# Side-chain changes in a minibinder against an OsmC family peroxiredoxin

The starting design was a helical minibinder of 87 residues, and modelling could not place it with confidence on its target, a bacterial OsmC family peroxiredoxin. Every structure here, and every verdict on whether a change helped, hurt or left binding alone, was computed rather than measured.

Target sequence: MSVSAQIKWIDGFQFVGRVGDGPAIILDNPEGGSGPSPMQVVLMGIAGCSGMDVVSILKKKRSTFKGLKINITGDRKEDHPKGYTKIQMEFLVYGQGVKPSDVERAVELSVTKYCSAIGSIQAEVDYSYRILEE

Starting design: SLRRLLRRAQRLLAALRRATGPGEQLRLARRIARVVRAIARLYEGTGTHEARQLRMWADVLEDDVGDPVEDIIAFVQDFVDYVERIA

Here is the predicted structure of the unmutated complex.
């Protein structure tokens, strides 16, 4: 089963992407500044895919978490093509009484087994988590 | 069949609610986990979001068979309810 999307050049280095009739995503370079770079969107896709798994698992375990943020960074090759060689993800889970073992398992399962975005790249992916009661 | 597996899950849940010894509770939880895995396997190959979710939740339960009985019961009941909704 295939998945598709469209991206359309606008001007300069600005592009507009869509899936079907859905909302637009804007890509640009730093000088244009109207949206993240394509390589930053790759990172957001990875973090978003993994974040959905973590939310799903924590909800099923009836975790008391109230929020989730994911910090993600990627190291790139020195020569072109400068693909990611290593990606680091830090999962920030917010809530009172959140069990660390639930978070650890949710993140481990997503990053090492279920995240389709991670399964689609060749970079080494590492992860950590923090629980924040505020 | 899905219907047969769902009935088996409910019977095992009823037995787990009645179980009082930790050894019997663990044995029943392991049997429930196998039924949950079997249900998830019926959806393998469909490629759907639901199939992926069921497989992931089966993995979680298999790790958690030693949890307090009340947590296992709630998890499995939520799993069964979800399956019945999408069936």
């Amino acid at each position: 089963m295939s998945v598709s999307a469209q991206i359309k050049w606008i001007d300069g280095f600005q592009f507009v992407g869509r899936v079907g009739d859905g909302p637009a995503i804007i890509l640009d370079n730093p000088e244009g500044g109207s949206g993240p770079s394509p390589m930053q969107v790759v990172l957001m896709g990875i973090a978003g895919c993994s974040g959905m798994d973590v939310v799903s698992i924590l909800k099923k375990k009836r975790s008391t978490f109230k929020g989730l943020k994911i910090n993600i960074t990627g190291d790139r090759k020195e020569d072109h093509p400068k693909g990611y060689t290593k990606i680091q993800m830090e999962f920030l889970v917010y809530g009172q009484g959140v069990k660390p073992s639930d978070v650890e398992r949710a993140v481990e399962l997503s990053v090492t087994k279920y995240c389709s975005a991670i399964g689609s790249i060749q970079a080494e992916v590492d992860y950590s988590y923090r629980i924040l009661e505020e | 069949s899905l219907r047969r597996l769902l009935r088996r899950a409910q019977r095992l849940l009823a037995a787990l609610r009645r179980a009082t010894g930790p050894g019997e509770q663990l044995r029943l939880a392991r049997r429930i986990a196998r039924v949950v895995r079997a249900i998830a396997r019926l959806y393998e190959g469909t490629g759907t979001h639901e199939a992926r979710q069921l497989r992931m939740w089966a993995d979680v339960l298999e790790d958690d068979v030693g949890d307090p009985v009340e947590d296992i019961i709630a998890f499995v009941q939520d799993f069964v309810d979800y399956v019945e909704r999408i069936a």

Each variant was built on the template, meaning the best design up to that point, and compared with it.

1. V60E underperformed the template in silico. The change replaced a small, branched hydrophobic side chain in the binder's third helix with a longer, acidic one. Neither design had a reliable placement on the target, so no particular contact could be blamed.

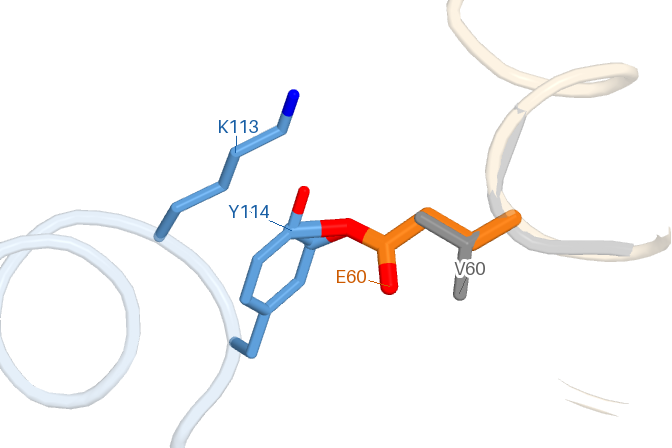
V60E near target Lys113 and Tyr114, with the old binder overlaid on the new pose, the old side chain in gray, the new one in orange and target residues in blue. Each close-up shows one of several predicted models, with close polar atoms joined by dashes; the description keeps to bonds found in a majority of the models.

2. V60R was also predicted to diminish binding, and the pose remained uncertain. Since both charges fared worse than valine, the position may prefer a compact, nonpolar side chain.

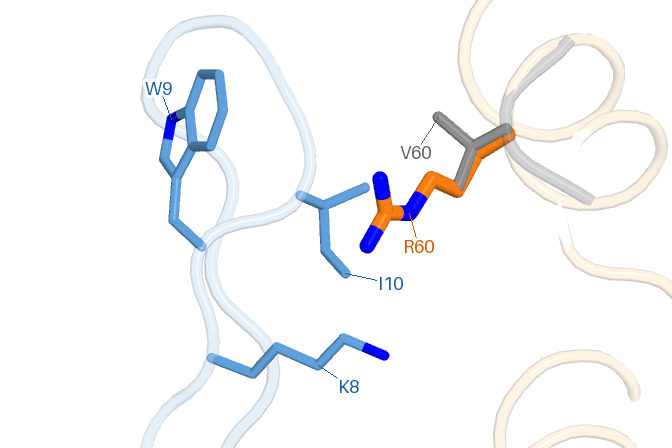
V60R with target Lys8, Trp9 and Ile10, the old binder overlaid on the new pose.

3. M56F left predicted binding about where it was. An aromatic ring took the place of flexible methionine in the third helix, keeping the position hydrophobic without settling how the binder sat. The template kept Met56.

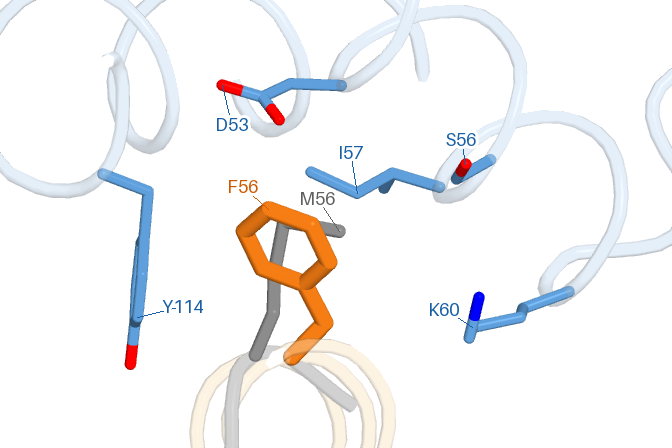
M56F with target Asp53, Ser56, Ile57, Lys60 and Tyr114.

4. M56I performed on a par with the template in silico, again with no dependable pose. Isoleucine branches close to the backbone, so its tolerance alongside phenylalanine suggested that exact shape mattered little here.

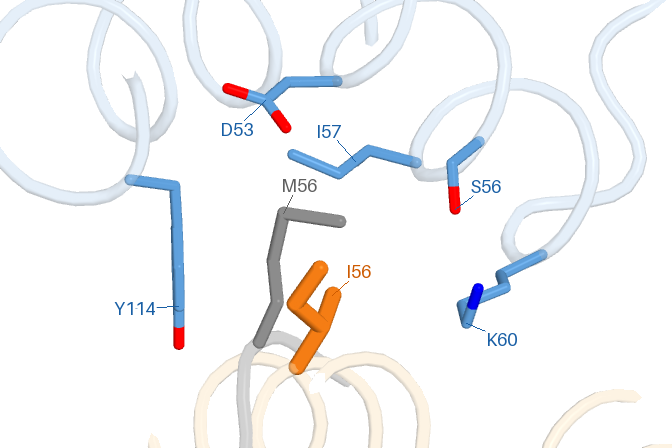
M56I with target Asp53, Ser56, Ile57, Lys60 and Tyr114.

5. With M56D, binding was predicted to diminish. There were no trustworthy contacts to explain why, although aspartate is costly to remove from water and is also a poor helix former.

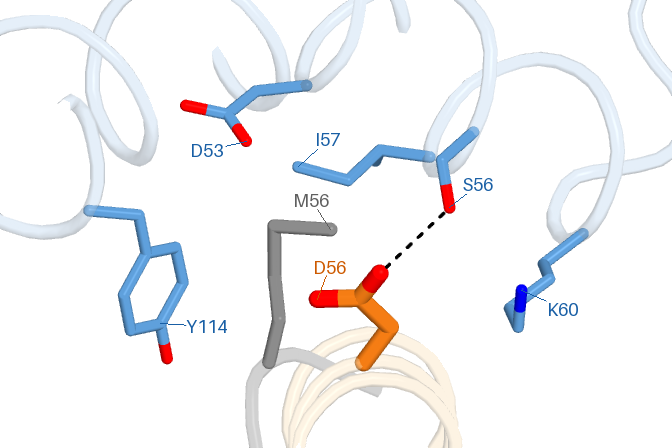
M56D with target Asp53, Ser56, Ile57, Lys60 and Tyr114.

6. M56R likewise underperformed in silico, with its placement unresolved. Arginine is positive and suits helices well, so neither negative charge nor helix disruption alone could account for both losses at this position.

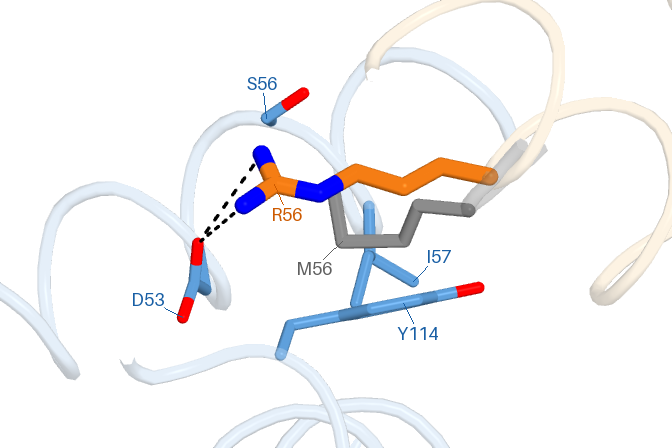
M56R with target Asp53, Ser56, Ile57 and Tyr114.

7. M56K was predicted to diminish binding too. Lysine is long and unbranched like methionine but ends in a charged group. Although the pose was still in doubt, that comparison pointed toward charge itself as the liability.

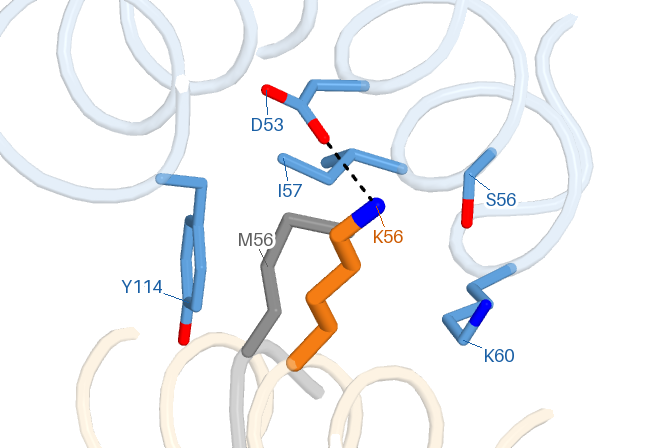
M56K with target Asp53, Ser56, Ile57, Lys60 and Tyr114.

8. M56S roughly matched the template in silico, still without a clear pose. Serine is small and polar, so hydrophobic bulk was apparently optional at this stage. All three neutral replacements had been tolerated and all three charged ones disfavored. The starting design remained the template.

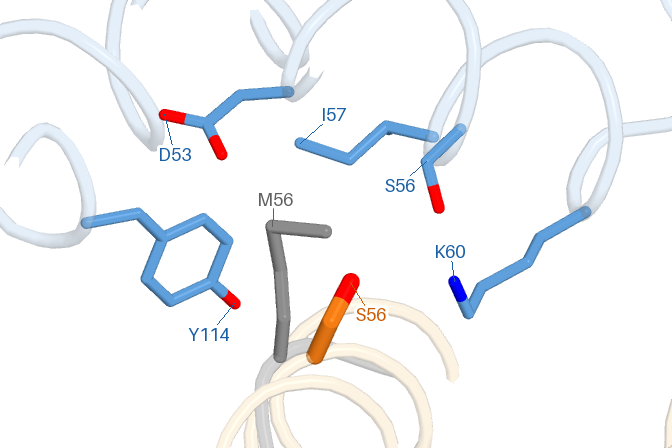
M56S with target Asp53, Ser56, Ile57, Lys60 and Tyr114.

9. D71E outperformed the template in silico. The binder now took up a well-defined position, with Glu71 in its fourth helix forming a salt bridge to target Lys99. Glutamate has the same charge as aspartate but one more methylene group, and the extra reach plausibly made the pairing possible. This variant became the template.

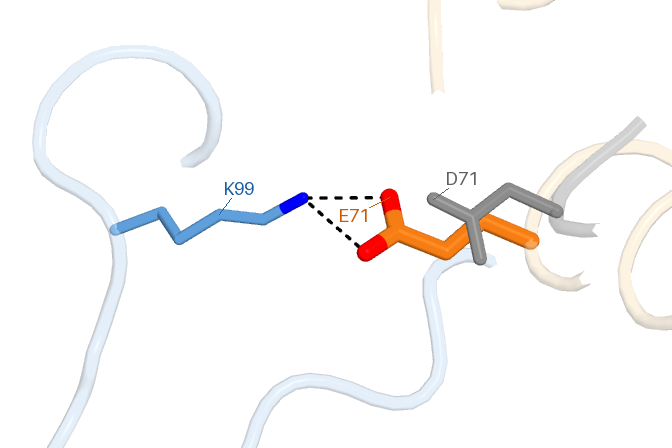
D71E with target Lys99.

10. Q53I was predicted to diminish binding sharply. Gln53, in the binder's third helix, had made a hydrogen bond to target Ser56, which an isoleucine side chain cannot do. The variant could no longer be placed reliably, suggesting that this polar contact helped to seat the helix.

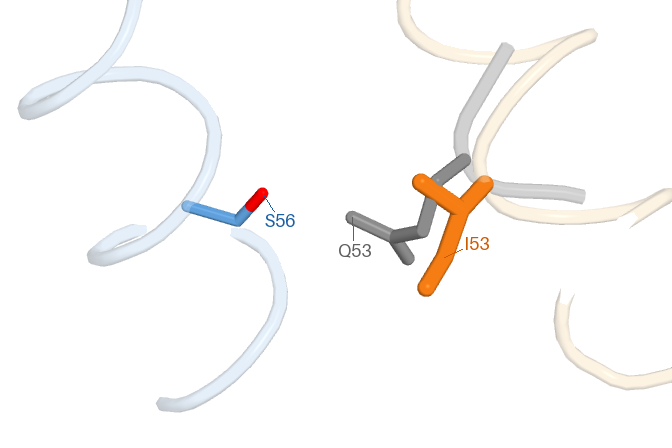
Q53I with target Ser56.

11. R52N underperformed by a wide margin in silico. Arg52, also in the third helix, had formed a salt bridge with target Asp53 and lain against target Tyr114 while hydrogen bonding to its backbone. With short, neutral asparagine, the pose became uncertain. Losing some of those contacts may have been responsible, though the result did not show which.

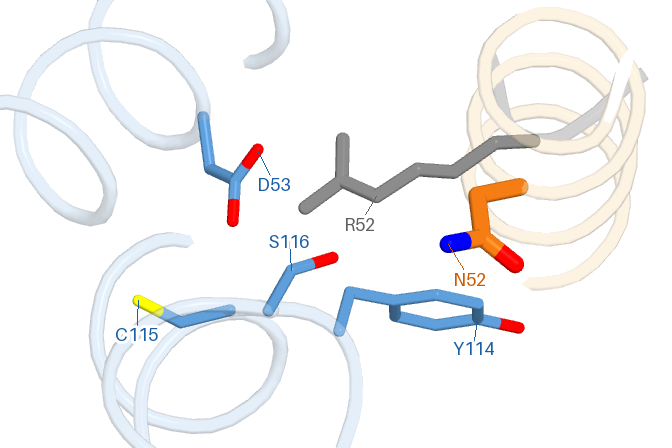
R52N with target Asp53, Tyr114, Cys115 and Ser116.

12. F75E was predicted to boost binding greatly. In the fourth helix, Phe75 had rested against target Lys60 and Lys61, whereas glutamate only grazed those residues and Arg62. Contacts shifted elsewhere too: binder Gln53 gained a hydrogen bond to target Lys60, binder Met56 packed against the same lysine, and binder Arg37 came near the like charge of target Lys113. The binder also gave up a hydrogen bond from Trp57 to target Ser56, packing from Val60 to target Ile57, and a salt bridge from Asp67 to target Lys61. Because glutamate itself touched so little, the benefit may have come from removing a bulky ring from a charged patch and letting the third helix resettle. The change joined D71E in the template.

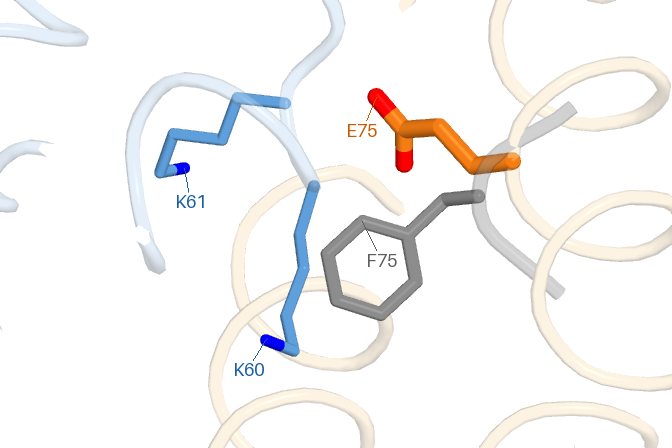
F75E with target Lys60 and Lys61.

13. D64A made little difference to predicted binding. Asp64, in the binder's third helix, had paired with target Lys61 while lying close to the similarly charged target Asp102. Alanine made no lasting contact, so the loss of an attraction and the relief of a repulsion may have cancelled out. The template kept Asp64.

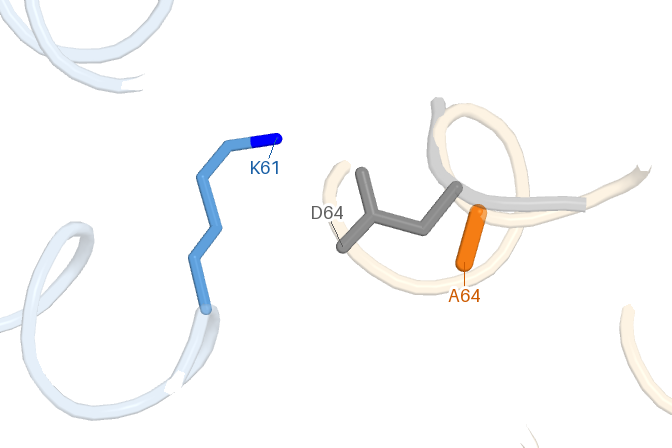
D64A with target Lys61.

14. E75K outperformed the template in silico. Where glutamate had made only glancing contact, Lys75 lay against target Lys61 and Arg62 and hydrogen bonded to the backbone of Lys61. Those gains apparently outweighed the nearby positive charge of target Lys99. Lysine offers a flexible hydrocarbon stem for packing and a tip that donates hydrogen bonds, a combination that phenylalanine and glutamate lack. The change was carried forward.

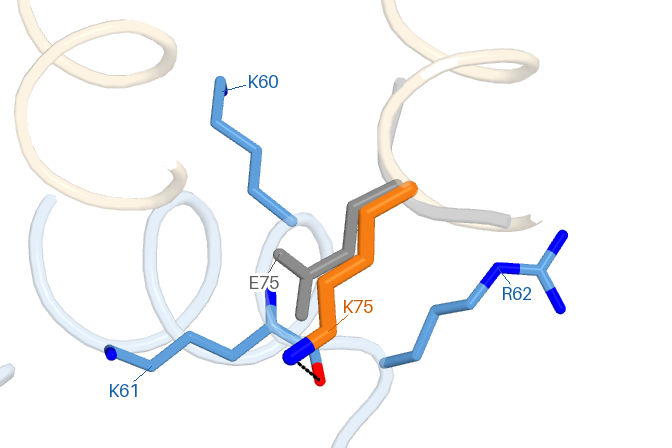
E75K with target Lys60, Lys61 and Arg62.

15. For D64R, the prediction was greatly diminished binding. The salt bridge to target Lys61 gave way to a hydrogen bond with target Ser101, and binder Lys75 lost its bond to the Lys61 backbone. Alanine had already suggested that the salt bridge was dispensable, so the likelier problem was a large, positive side chain disturbing the arrangement around that target lysine.

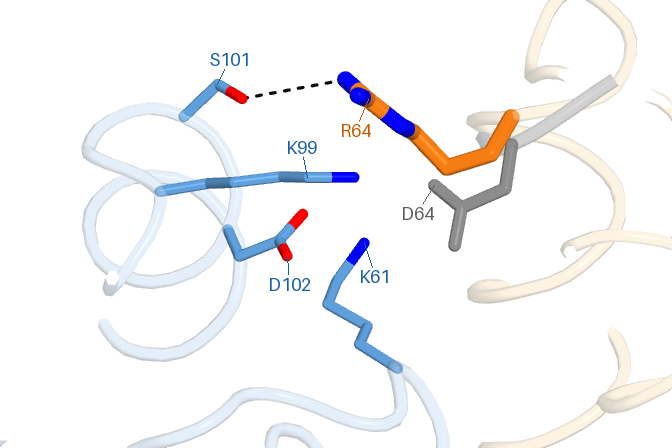
D64R with target Lys61, Lys99, Ser101 and Asp102.

16. A74G came out about level with the template in silico. The methyl group of Ala74, in the fourth helix, had packed against target Arg62, which glycine scarcely reached. That small contact seemed to contribute little, and the template stayed as it was.

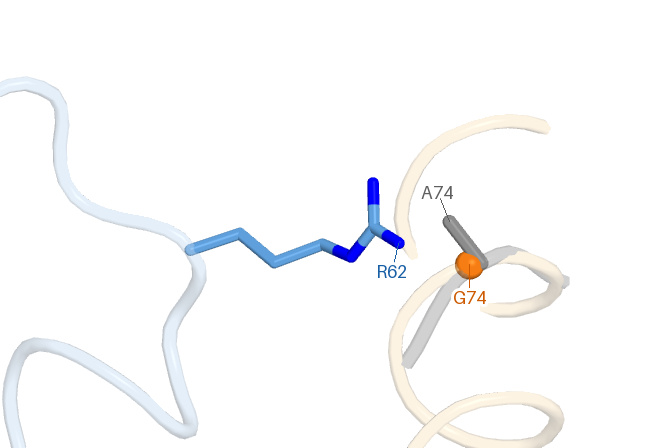
A74G with target Arg62.

17. R52T was predicted to leave binding essentially unchanged, and was not adopted. Threonine lost the salt bridge to target Asp53 and the hydrogen bond to the backbone of target Tyr114, but still packed against that tyrosine, while binder Gln53 gained packing against target Lys60. Arginine's polar contacts thus appeared dispensable in this template. Threonine may have preserved the packing better than asparagine, or the intervening changes at binder position 75 may have made the interface more forgiving.

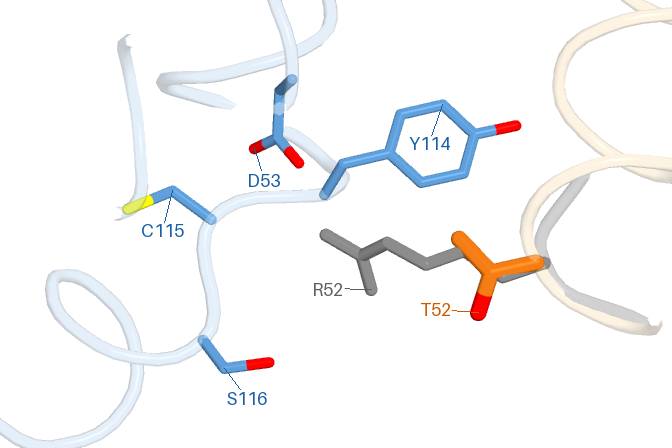
R52T with target Asp53, Tyr114, Cys115 and Ser116.

The best design overall was variant 14, which differed from the start by D71E+F75K. It far outperformed the starting design in silico, and its interface was modelled with confidence.

Final design: SLRRLLRRAQRLLAALRRATGPGEQLRLARRIARVVRAIARLYEGTGTHEARQLRMWADVLEDDVGDPVEEIIAKVQDFVDYVERIA

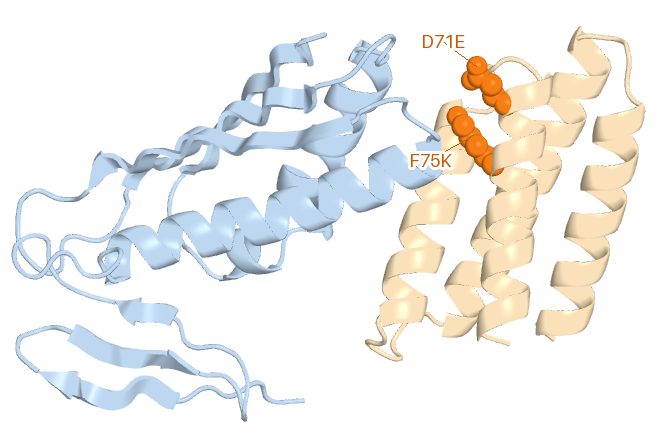
The whole final complex, with the target in pale blue, the binder in pale orange and the changed side chains, Glu71 and Lys75, as orange spheres.

On this target surface, rich in lysine and arginine, the predictions favored a binder whose third helix supplied most of the interface. Binder Met56, Trp57 and Val60 provided packing across a patch that included target Ile57, Lys60, Lys61 and Tyr114. Beside them, binder Gln53 hydrogen bonded to target Ser56 and Lys60, and binder Arg52 and Arg55 lay against target Tyr114. Acidic binder residues met the surrounding positive charges: Asp59 paired with target Lys113, Asp63 with target Lys61 and Arg105, and the fourth helix's Asp78 with target Arg62, although no variant tested these three.

The predictions favored an uncharged side chain at binder position 56, a compact nonpolar one at 60, a hydrogen-bonding one at 53 and, probably, one at 52 able to pack against target Tyr114. In the fourth helix, they favored glutamate at 71 to reach target Lys99, and lysine at 75 to combine packing with a bond to the target backbone. They argued against charge at 56 or 60, isoleucine at 53, asparagine at 52, arginine at 64 and phenylalanine at 75. Even on this positively charged surface, a side chain's reach and local fit appeared to matter alongside its charge.